Reshaping an antibody against Biomphalaria profilin

The target is profilin, an actin-binding protein, from the snail Biomphalaria. The site is mostly helical and draws on both ends of its chain.

Target sequence: MSWAAYVTNLEGGKGRCKYAGIWGKQGGVWAESPDKSQFPISAEDVAVATRAVVNQDQNVMGTGLTIAKNKFTCLRMEPEILICQGKGDNKDHSLVIAVSTQAVIIGFNPDPDVKTAQVREGVEGVKDYLKSVGY

Starting antibody Fv: VH: QVQLVESGGGVVQPGRSLRLSCAASGFIISKKAMHWVRQAPGKGLEWVALILSGGGRKYYSDSVKGRFTISRDNSKNTLYLQLKSLRPDDTAVYYCVGIDPRISIEAFSHWGQGTLVTVSS VL: DIQMTQSPSSLSASIGDRVTITCRASRHIHNVLNWYQHKPGRAPKLLIYEASNLQAGVPSRFSGSGSGTDFTFTISSLQPEDFATYYCQQLDWSGSAFGGGTKVDIK

Computed backbone of the complex, before any changes:
């Protein structure tokens, strides 16, 4: 099983992610971007993000999230996906978190020329595919 | 045992439409990624379309985008491919294809027998 | 979109010969490459998945290797039933690409 292939495709393909990660819904990294320098996400960050989506925690829509030591405004919460934008000087940063049956798919891009919709398209596509094959 | 059985192929004139069906048994298509693959006479295999489970996200090859529509009817456990604005180079055997996650989520493990579409004047 | 370059496009071989077919991906695909056998009038058959794993019921004379961009498929000793067209294939969440195929004919 090569979870790294999904990360590679999110980095350069349709996702345009600077950081992409696939984590177990119950914890543990399955694969992630080798370069985490701009997005040093921790296992605790992933757990917080996962619980927000799984529990549909509307409080994050008001408080935001701190992930990889950066603050994010949560723009949109859907049943399996949370769309976020960086705060202040990071307002062009995109963060998308999606939860499949067994996995959490995370995409991040700081580039102002990459829109949140592009990051979402990739991350949500992987989430939908994993669900379609039992993950 | 998994069976995929395609139907709906035939001879049609250019510009016309057809709908192909794929009846599945031993396999619940609403929970699976489903594909169509075709092979023109004397040519290689060409991937055509994909529909994902749940919300039904769809992908198409560039050669058919805008003309073909993949869909399914979960109550009938049946996959469809609507072929519109057909051209002679759409002539092919069309295969319904499924993935068995117990083997690999990255391989086409189940194929139907194919149905022939011929587009000619 | 990913391109799969398969070679040779055809070859002639005798029973007992070792046959080698190669496939190159236009970008790094890790081990996400499969091999199929296709005979006229029949559905394609999965032989090898994820570069090197032999599908159940497939004879051990078939094998695959490689990762990244360069992949090899081998029939160690060609049998009469192995005359067919062989395809490599990549699959991801948004679609798939096949190689152009290799027709293996009797010499």
């Amino acid at each position: 099983m090569s979870w790294a292939a999904y990360v590679t495709n999110l980095e350069g393909g349709k996702g345009r992610c600077k950081y992409a990660g696939i984590w177990g819904k119950q914890g543990g990294v399955w694969a992630e971007s080798p370069d985490k320098s701009q997005f040093p996400i921790s296992a605790e960050d992933v757990a917080v993000a996962t619980r927000a989506v799984v529990n549909q925690d509307q409080n994050v829509m008001g408080t935001g999230l701190t992930i990889a030591k950066n603050k994010f405004t949560c723009l949109r919460m859907e049943p399996e996906i949370l769309i976020c934008q960086g705060k202040g000087d990071n307002k062009d940063h995109s963060l998308v978190i999606a939860v499949s049956t067994q996995a959490v798919i995370i995409g991040f891009n700081p580039d102002p020329d990459v829109k949140t919709a592009q990051v979402r398209e990739g991350v949500e596509g992987v989430k939908d595919y994993l669900k379609s094959v039992g993950y | 045992q998994v069976q995929l059985v395609e139907s709906g192929g035939g001879v049609v004139q250019p510009g016309r439409s057809l709908r192909l069906s794929c009846a599945a048994s031993g396999f619940i298509i609403s929970k699976k990624a489903m594909h169509w693959v075709r092979q023109a006479p004397g040519k290689g295999l060409e991937w055509v379309a994909l529909i994902l489970s749940g919300g039904g996200r769809k992908y198409y090859s560039d050669s058919v985008k805008g003309r073909f529509t993949i869909s399914r009817d979960n109550s009938k456990n049946t996959l469809y491919l609507q072929l519109k604005s057909l051209r002679p180079d759409d002539t092919a055997v069309y295969y319904c294809v499924g993935i068995d996650p117990r083997i690999s989520i990255e391989a086409f493990s189940h194929w139907g027998q194919g149905t022939l579409v011929t587009v000619s004047s | 979109d990913i391109q799969m370059t398969q070679s040779p496009s055809s070859l002639s071989a005798s029973i007992g010969d070792r046959v080698t077919i190669t496939c190159r991906a236009s970008r790094h695909i890790h081990n996400v490459l499969n091999w199929y056998q296709h005979k006229p009038g029949r559905a394609p058959k999965l032989l090898i998945y994820e570069a090197s794993n032999l599908q159940a019921g497939v004879p051990s004379r078939f094998s695959g290797s490689g990762s990244g961009t360069d992949f090899t498929f081998t029939i160690s000793s060609l049998q009469p039933e192995d005359f067919a067209t062989y395809y490599c294939q990549q699959l991801d969440w948004s679609g798939s690409a096949f190689g152009g195929g290799t027709k293996v004919d009797i010499k």

Antibody residues are marked HC (heavy chain) or LC (light chain) and numbered sequentially along each chain, while unmarked residues belong to profilin. The site offers a hydrophobic patch (Trp3, Tyr6, Tyr129, Val133, Tyr135) and an acidic stretch (Glu121, Glu124, Asp128). All structures and binding outcomes here are computed, and none has been tested by experiment.

1. The first mutant is LC Q55A + LC D92L. LC Gln55 makes no lasting contact, and LC Asp92, in CDR-L3, grazes Asn9 and Tyr129. Given these replacements, the model expects improved binding, and both are kept. LC Leu92 packs against Tyr6 and Asn9, while LC Trp93 takes over from LC Arg27 in hydrogen bonding to Asn9. The added nonpolar contact is a plausible cause, though neither replacement is tested alone.

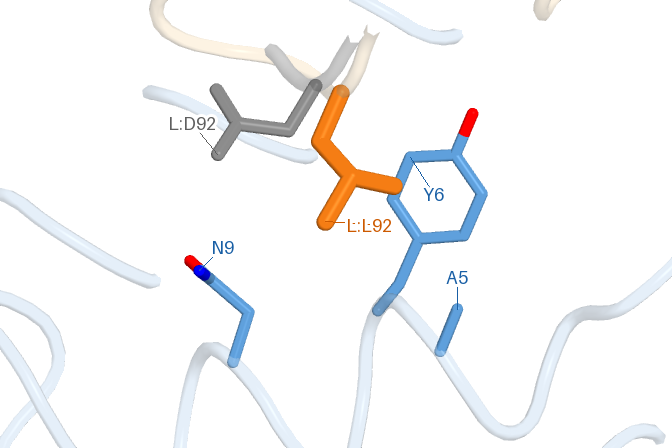
LC D92L, with the old side chain gray, the new one orange, and target Ala5, Tyr6 and Asn9 blue. Each close-up shows one of several predicted models, with close polar atoms joined by dashes; a bond that most other predictions lack is treated as absent in the text.

2. Next comes HC I105V + LC L91Y. HC Ile105, in CDR-H3, rests against Met1, Trp3, Tyr6, Val133 and Tyr135, and LC Leu91 brushes Tyr129. This mutant's predicted hold is weaker, so it is dropped. LC Tyr91 hydrogen bonds to Tyr129, but the shorter HC Val105 loses Trp3 and Tyr6, and LC Leu92 also leaves Tyr6. Thinner packing may outweigh the new bond.

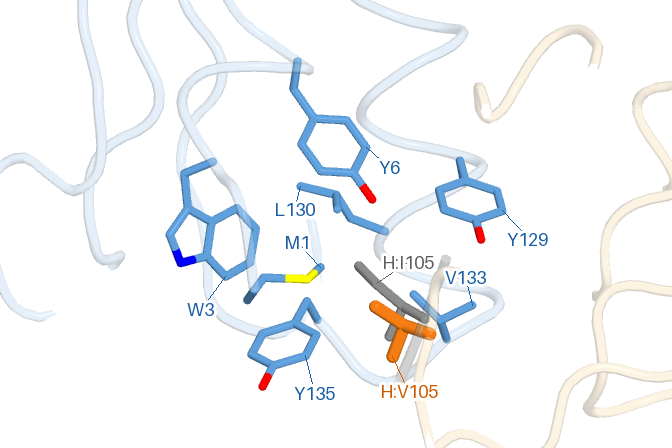
HC I105V among target Met1, Trp3, Tyr6, Val133 and Tyr135.

3. In HC K32L + LC I29K, the original CDR-H1 and CDR-L1 residues lightly touch Ser132 and Ala5, respectively. Against the best design so far, the computed outcome is strongly negative, and the pair is discarded. HC Leu32 still only skims Ser132, and LC Lys29 has no stable contact. LC His30 loses its hydrogen bonds to Ala4 and Thr8, and LC Leu92 loses Tyr6, suggesting disturbed light-chain loops.

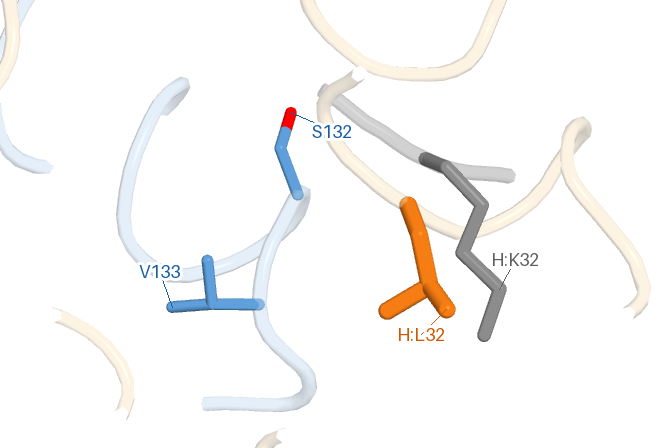
HC K32L near target Ser132 and Val133.

4. HC L52A + HC I99P replaces a CDR-H2 leucine lying across Asp128, Tyr129 and Ser132, and a CDR-H3 isoleucine touching Val133. The mutant is predicted to bind more loosely and is set aside. HC Ala52 reaches only Asp128, and HC Pro99 just grazes Tyr129 and Val133. Both give up packing against the helix, so either could be responsible.

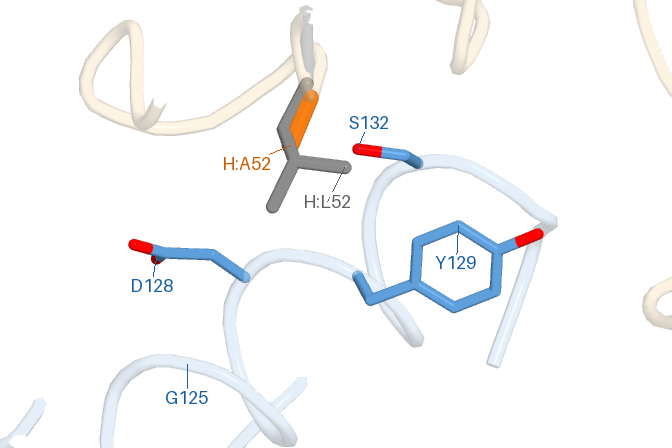
HC L52A beside target Asp128, Tyr129 and Ser132.

5. HC S53P + HC Y59H alters CDR-H2, where the serine hydrogen bonds to Ser132 and the tyrosine skims Gly125. The model expects essentially unaltered binding, and neither replacement is kept. HC Pro53 still meets Ser132 but without hydrogen bonds, HC Ala33 loses its backbone bond there, and HC His59 makes no lasting contact. These bonds to Ser132 apparently contribute little.

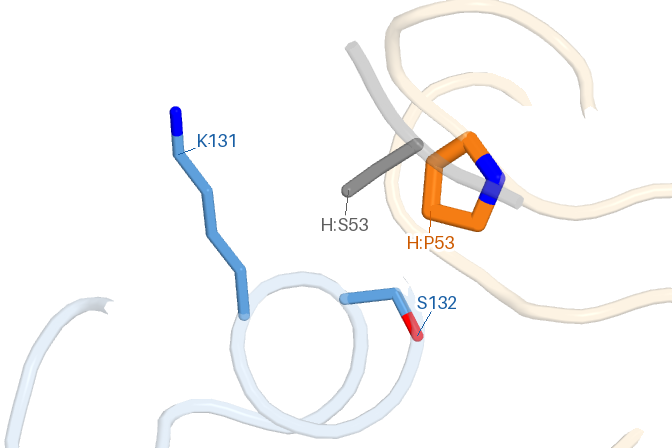
HC S53P beside target Lys131 and Ser132.

6. In HC E106D + LC S94D, the CDR-H3 glutamate packs against Tyr6 and hydrogen bonds to it, while the CDR-L3 serine currently has no stable partner. The modelled hold is stronger, making this the best design so far. HC Asp106 preserves the Tyr6 contacts, and LC Asp94 just reaches Lys14. A better fit of the shorter acid or attraction to the lysine might help, but the contacts change little.

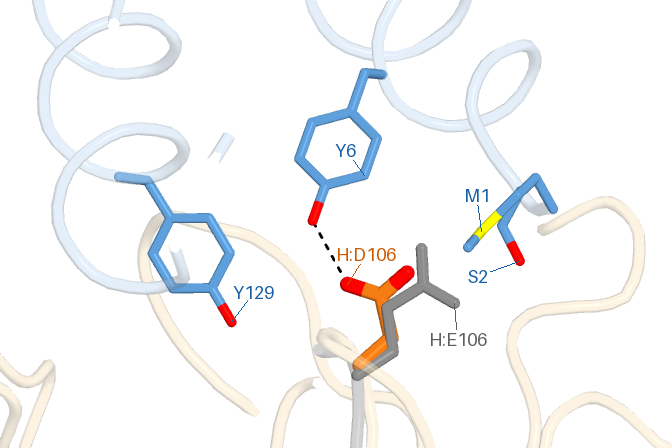
HC E106D with target Ser2, Tyr6 and Tyr129.

7. HC I105F + HC D106N changes the isoleucine on the hydrophobic patch and the aspartate bonded to Tyr6. The computed result is negative for binding, and both are dropped. HC Phe105 touches the same residues as before, while HC Asn106 keeps the hydrogen bond but no longer packs against Tyr6. The rigid ring may fit less well, although this pair cannot separate the effects.

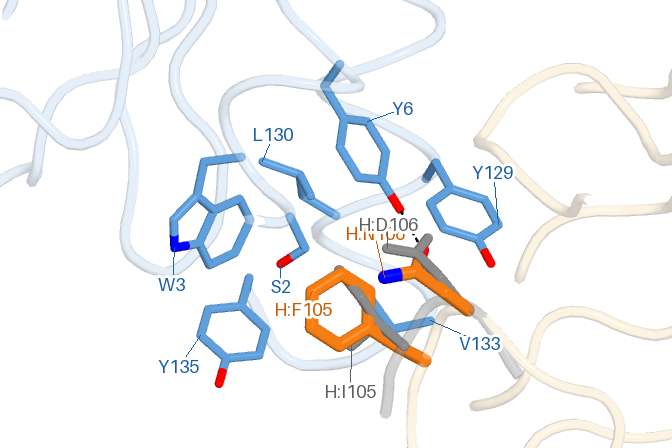
HC I105F + HC D106N among target Trp3, Tyr6, Tyr129, Val133 and Tyr135.

8. HC L52I + LC L92Y replaces two leucines, the first against Asp128, Tyr129 and Ser132, the second against Ala5, Tyr6 and Asn9. Looser binding is predicted, so the leucines stay. HC Ile52 loses Ser132, HC Ser53 loses its hydrogen bonds, and LC Tyr92 misses Tyr6. Leucine's shape probably suits one or both positions better.

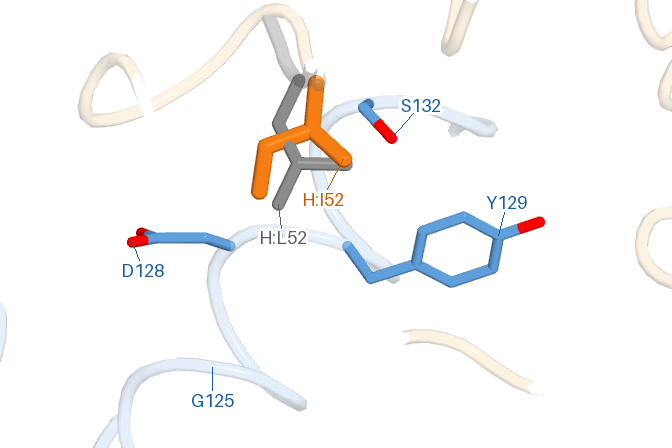
HC L52I beside target Asp128, Tyr129 and Ser132.

9. HC S53T + HC R57T involves the serine bonded to Ser132 and a CDR-H2 arginine forming salt bridges with Glu121, Glu124 and Asp128. The model expects about the same binding, and the pair is not adopted. HC Thr53 retains the serine's contacts, HC Thr57 merely brushes Asp128, and LC Trp93 picks up Lys14. The bridges may be worth little overall, since pairing charges costs them favorable contact with water.

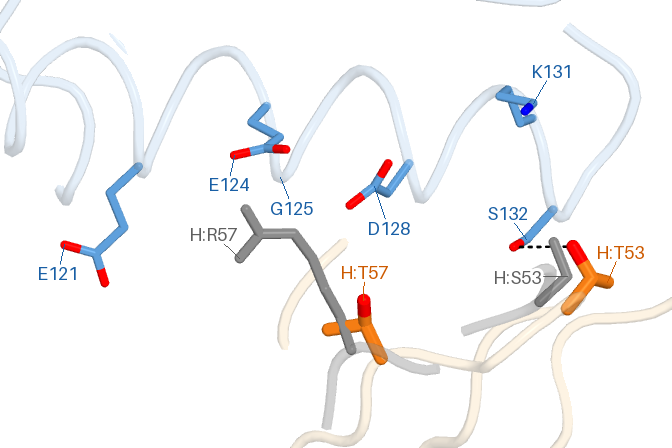
HC S53T + HC R57T with target Glu121, Glu124, Asp128 and Ser132.

10. HC D106N + LC D94G replaces the aspartates at Tyr6 and near Lys14. The predicted hold is roughly unchanged, and the aspartates remain. HC Asn106 keeps only the hydrogen bond, LC Gly94 has no stable contact, and HC Ile99 gains packing against Val133. Neither charge seems essential, which points toward the phenylalanine as the problem in mutant 7.

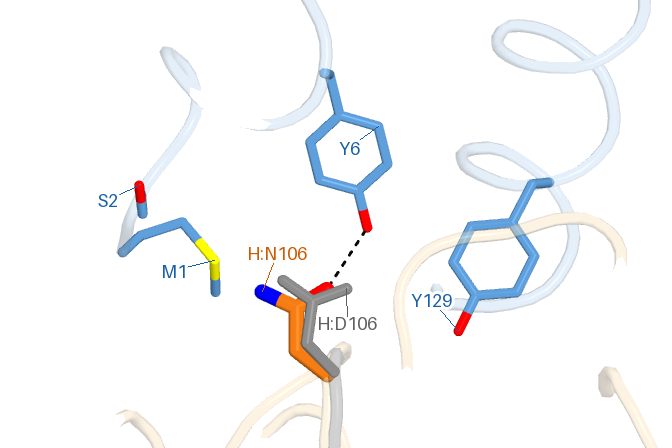
HC D106N with target Ser2, Tyr6 and Tyr129.

11. HC I105L + LC L92F exchanges two residues that both lie against Tyr6. Compared with the best design so far, computed binding is much worse, and the mutant is rejected. HC Leu105 gains Met1 but loses Tyr6, LC Phe92 retains only Ala5, and HC Asp106 also stops packing against Tyr6. Uncovering that ring likely explains the large drop.

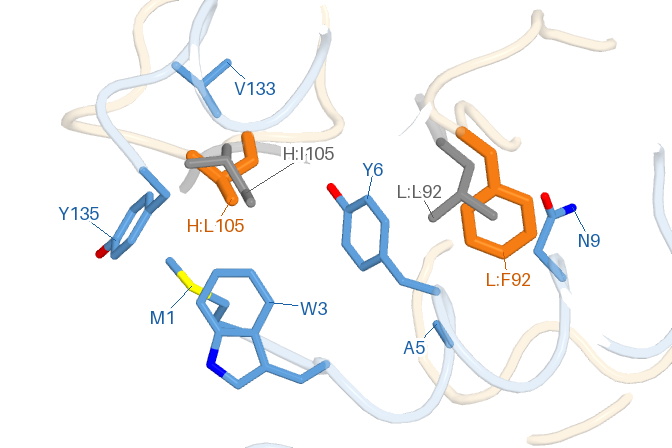
HC I105L + LC L92F around target Trp3, Ala5, Tyr6 and Asn9.

12. HC S53I + LC H28I replaces the serine bonded to Ser132 and a CDR-L1 histidine grazing Thr8. This mutant is predicted to bind much like the best design so far and is not kept. HC Ile53 leans on Lys131 and Ser132 and retains a backbone hydrogen bond, while LC Ile28 still only grazes Thr8. Again, HC position 53 appears tolerant.

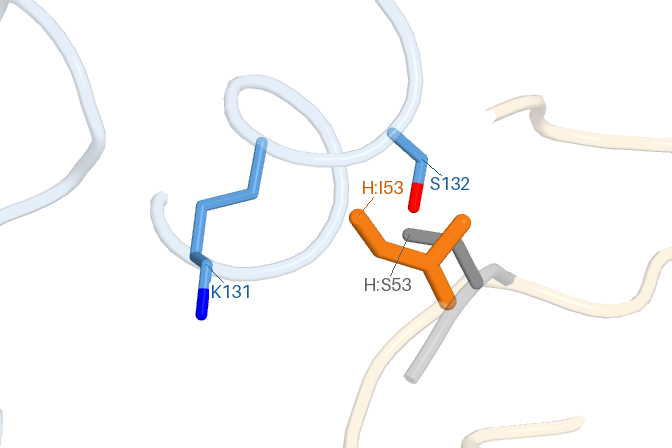
HC S53I beside target Lys131 and Ser132.

13. HC R57K + LC L92Y changes the arginine on the acidic stretch and the leucine against Ala5, Tyr6 and Asn9. The model expects diminished binding, so neither is carried forward. HC Lys57 bridges to Glu124 and Asp128 but not Glu121, and LC Tyr92 again misses Tyr6. Because mutant 9 tolerates losing the bridges altogether, the tyrosine is the likelier cause.

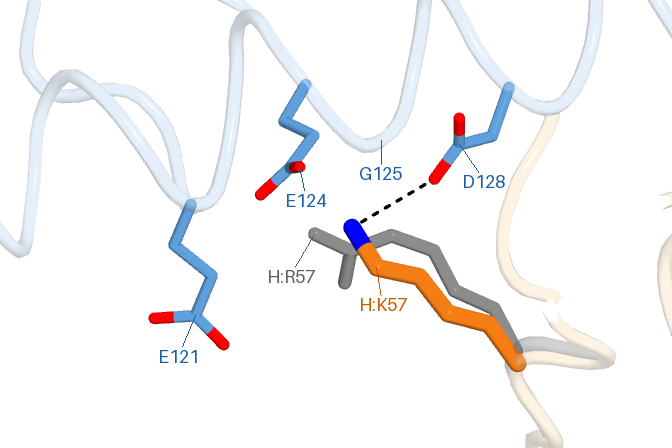
HC R57K facing target Glu121, Glu124 and Asp128.

14. In HC K32S + LC N53K, the original lysine skims Ser132, and the CDR-L2 asparagine has no lasting contact. The predicted hold is stronger, and both replacements are kept. Neither new residue adds a contact, though HC Ile105 now packs against Tyr129 and LC Trp93 against Lys14. Contacts at the replaced positions do not explain the gain, which may be indirect.

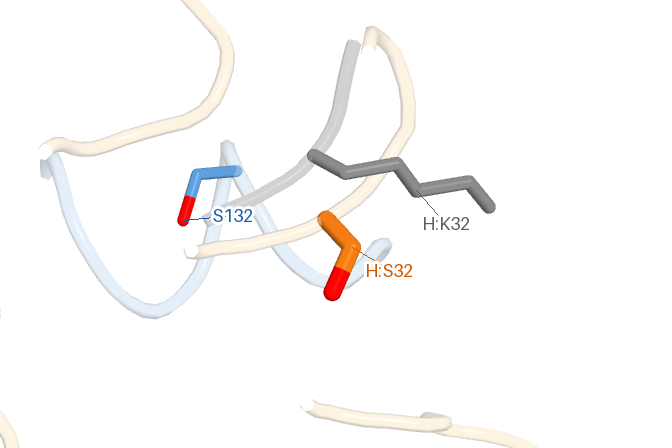
HC K32S near target Ser132.

Mutant 14 is the best design overall and is predicted to bind far better than the start. It carries HC K32S + HC E106D + LC N53K + LC Q55A + LC D92L + LC S94D, and its confidently modelled interface includes a salt bridge from LC Asp94 to Lys14.

Final sequence: VH: QVQLVESGGGVVQPGRSLRLSCAASGFIISKSAMHWVRQAPGKGLEWVALILSGGGRKYYSDSVKGRFTISRDNSKNTLYLQLKSLRPDDTAVYYCVGIDPRISIDAFSHWGQGTLVTVSS VL: DIQMTQSPSSLSASIGDRVTITCRASRHIHNVLNWYQHKPGRAPKLLIYEASKLAAGVPSRFSGSGSGTDFTFTISSLQPEDFATYYCQQLLWDGSAFGGGTKVDIK

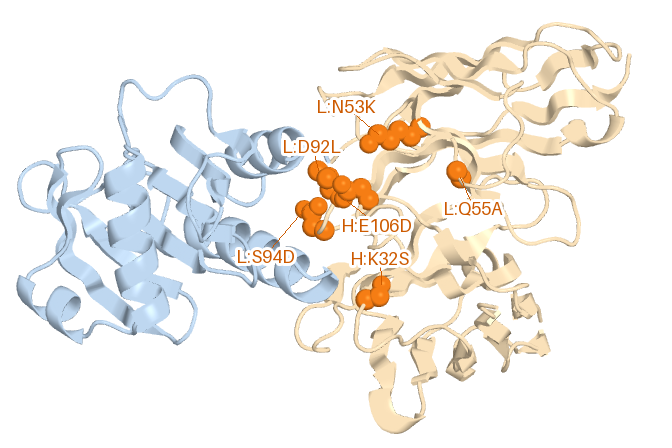
The final complex, with profilin pale blue, the antibody pale orange, and side chains that differ from the start as orange spheres.

The predictions chiefly favor close aliphatic packing around Tyr6, with isoleucine at HC 105 and leucine at LC 92. Alongside these, the favored design has LC Trp93 spanning both helices, HC Leu52 against Asp128, Tyr129 and Ser132, LC His30 hydrogen bonding to Thr8, and a short polar side chain at HC 106 bonding to Tyr6. HC 53 accepts varied side chains, and the salt bridges from HC 57 appear dispensable. Although the evidence comes from paired replacements, the predictions argue against aromatic rings at LC 92, valine, leucine or phenylalanine at HC 105, a smaller or differently branched residue at HC 52, and lysine at LC 29.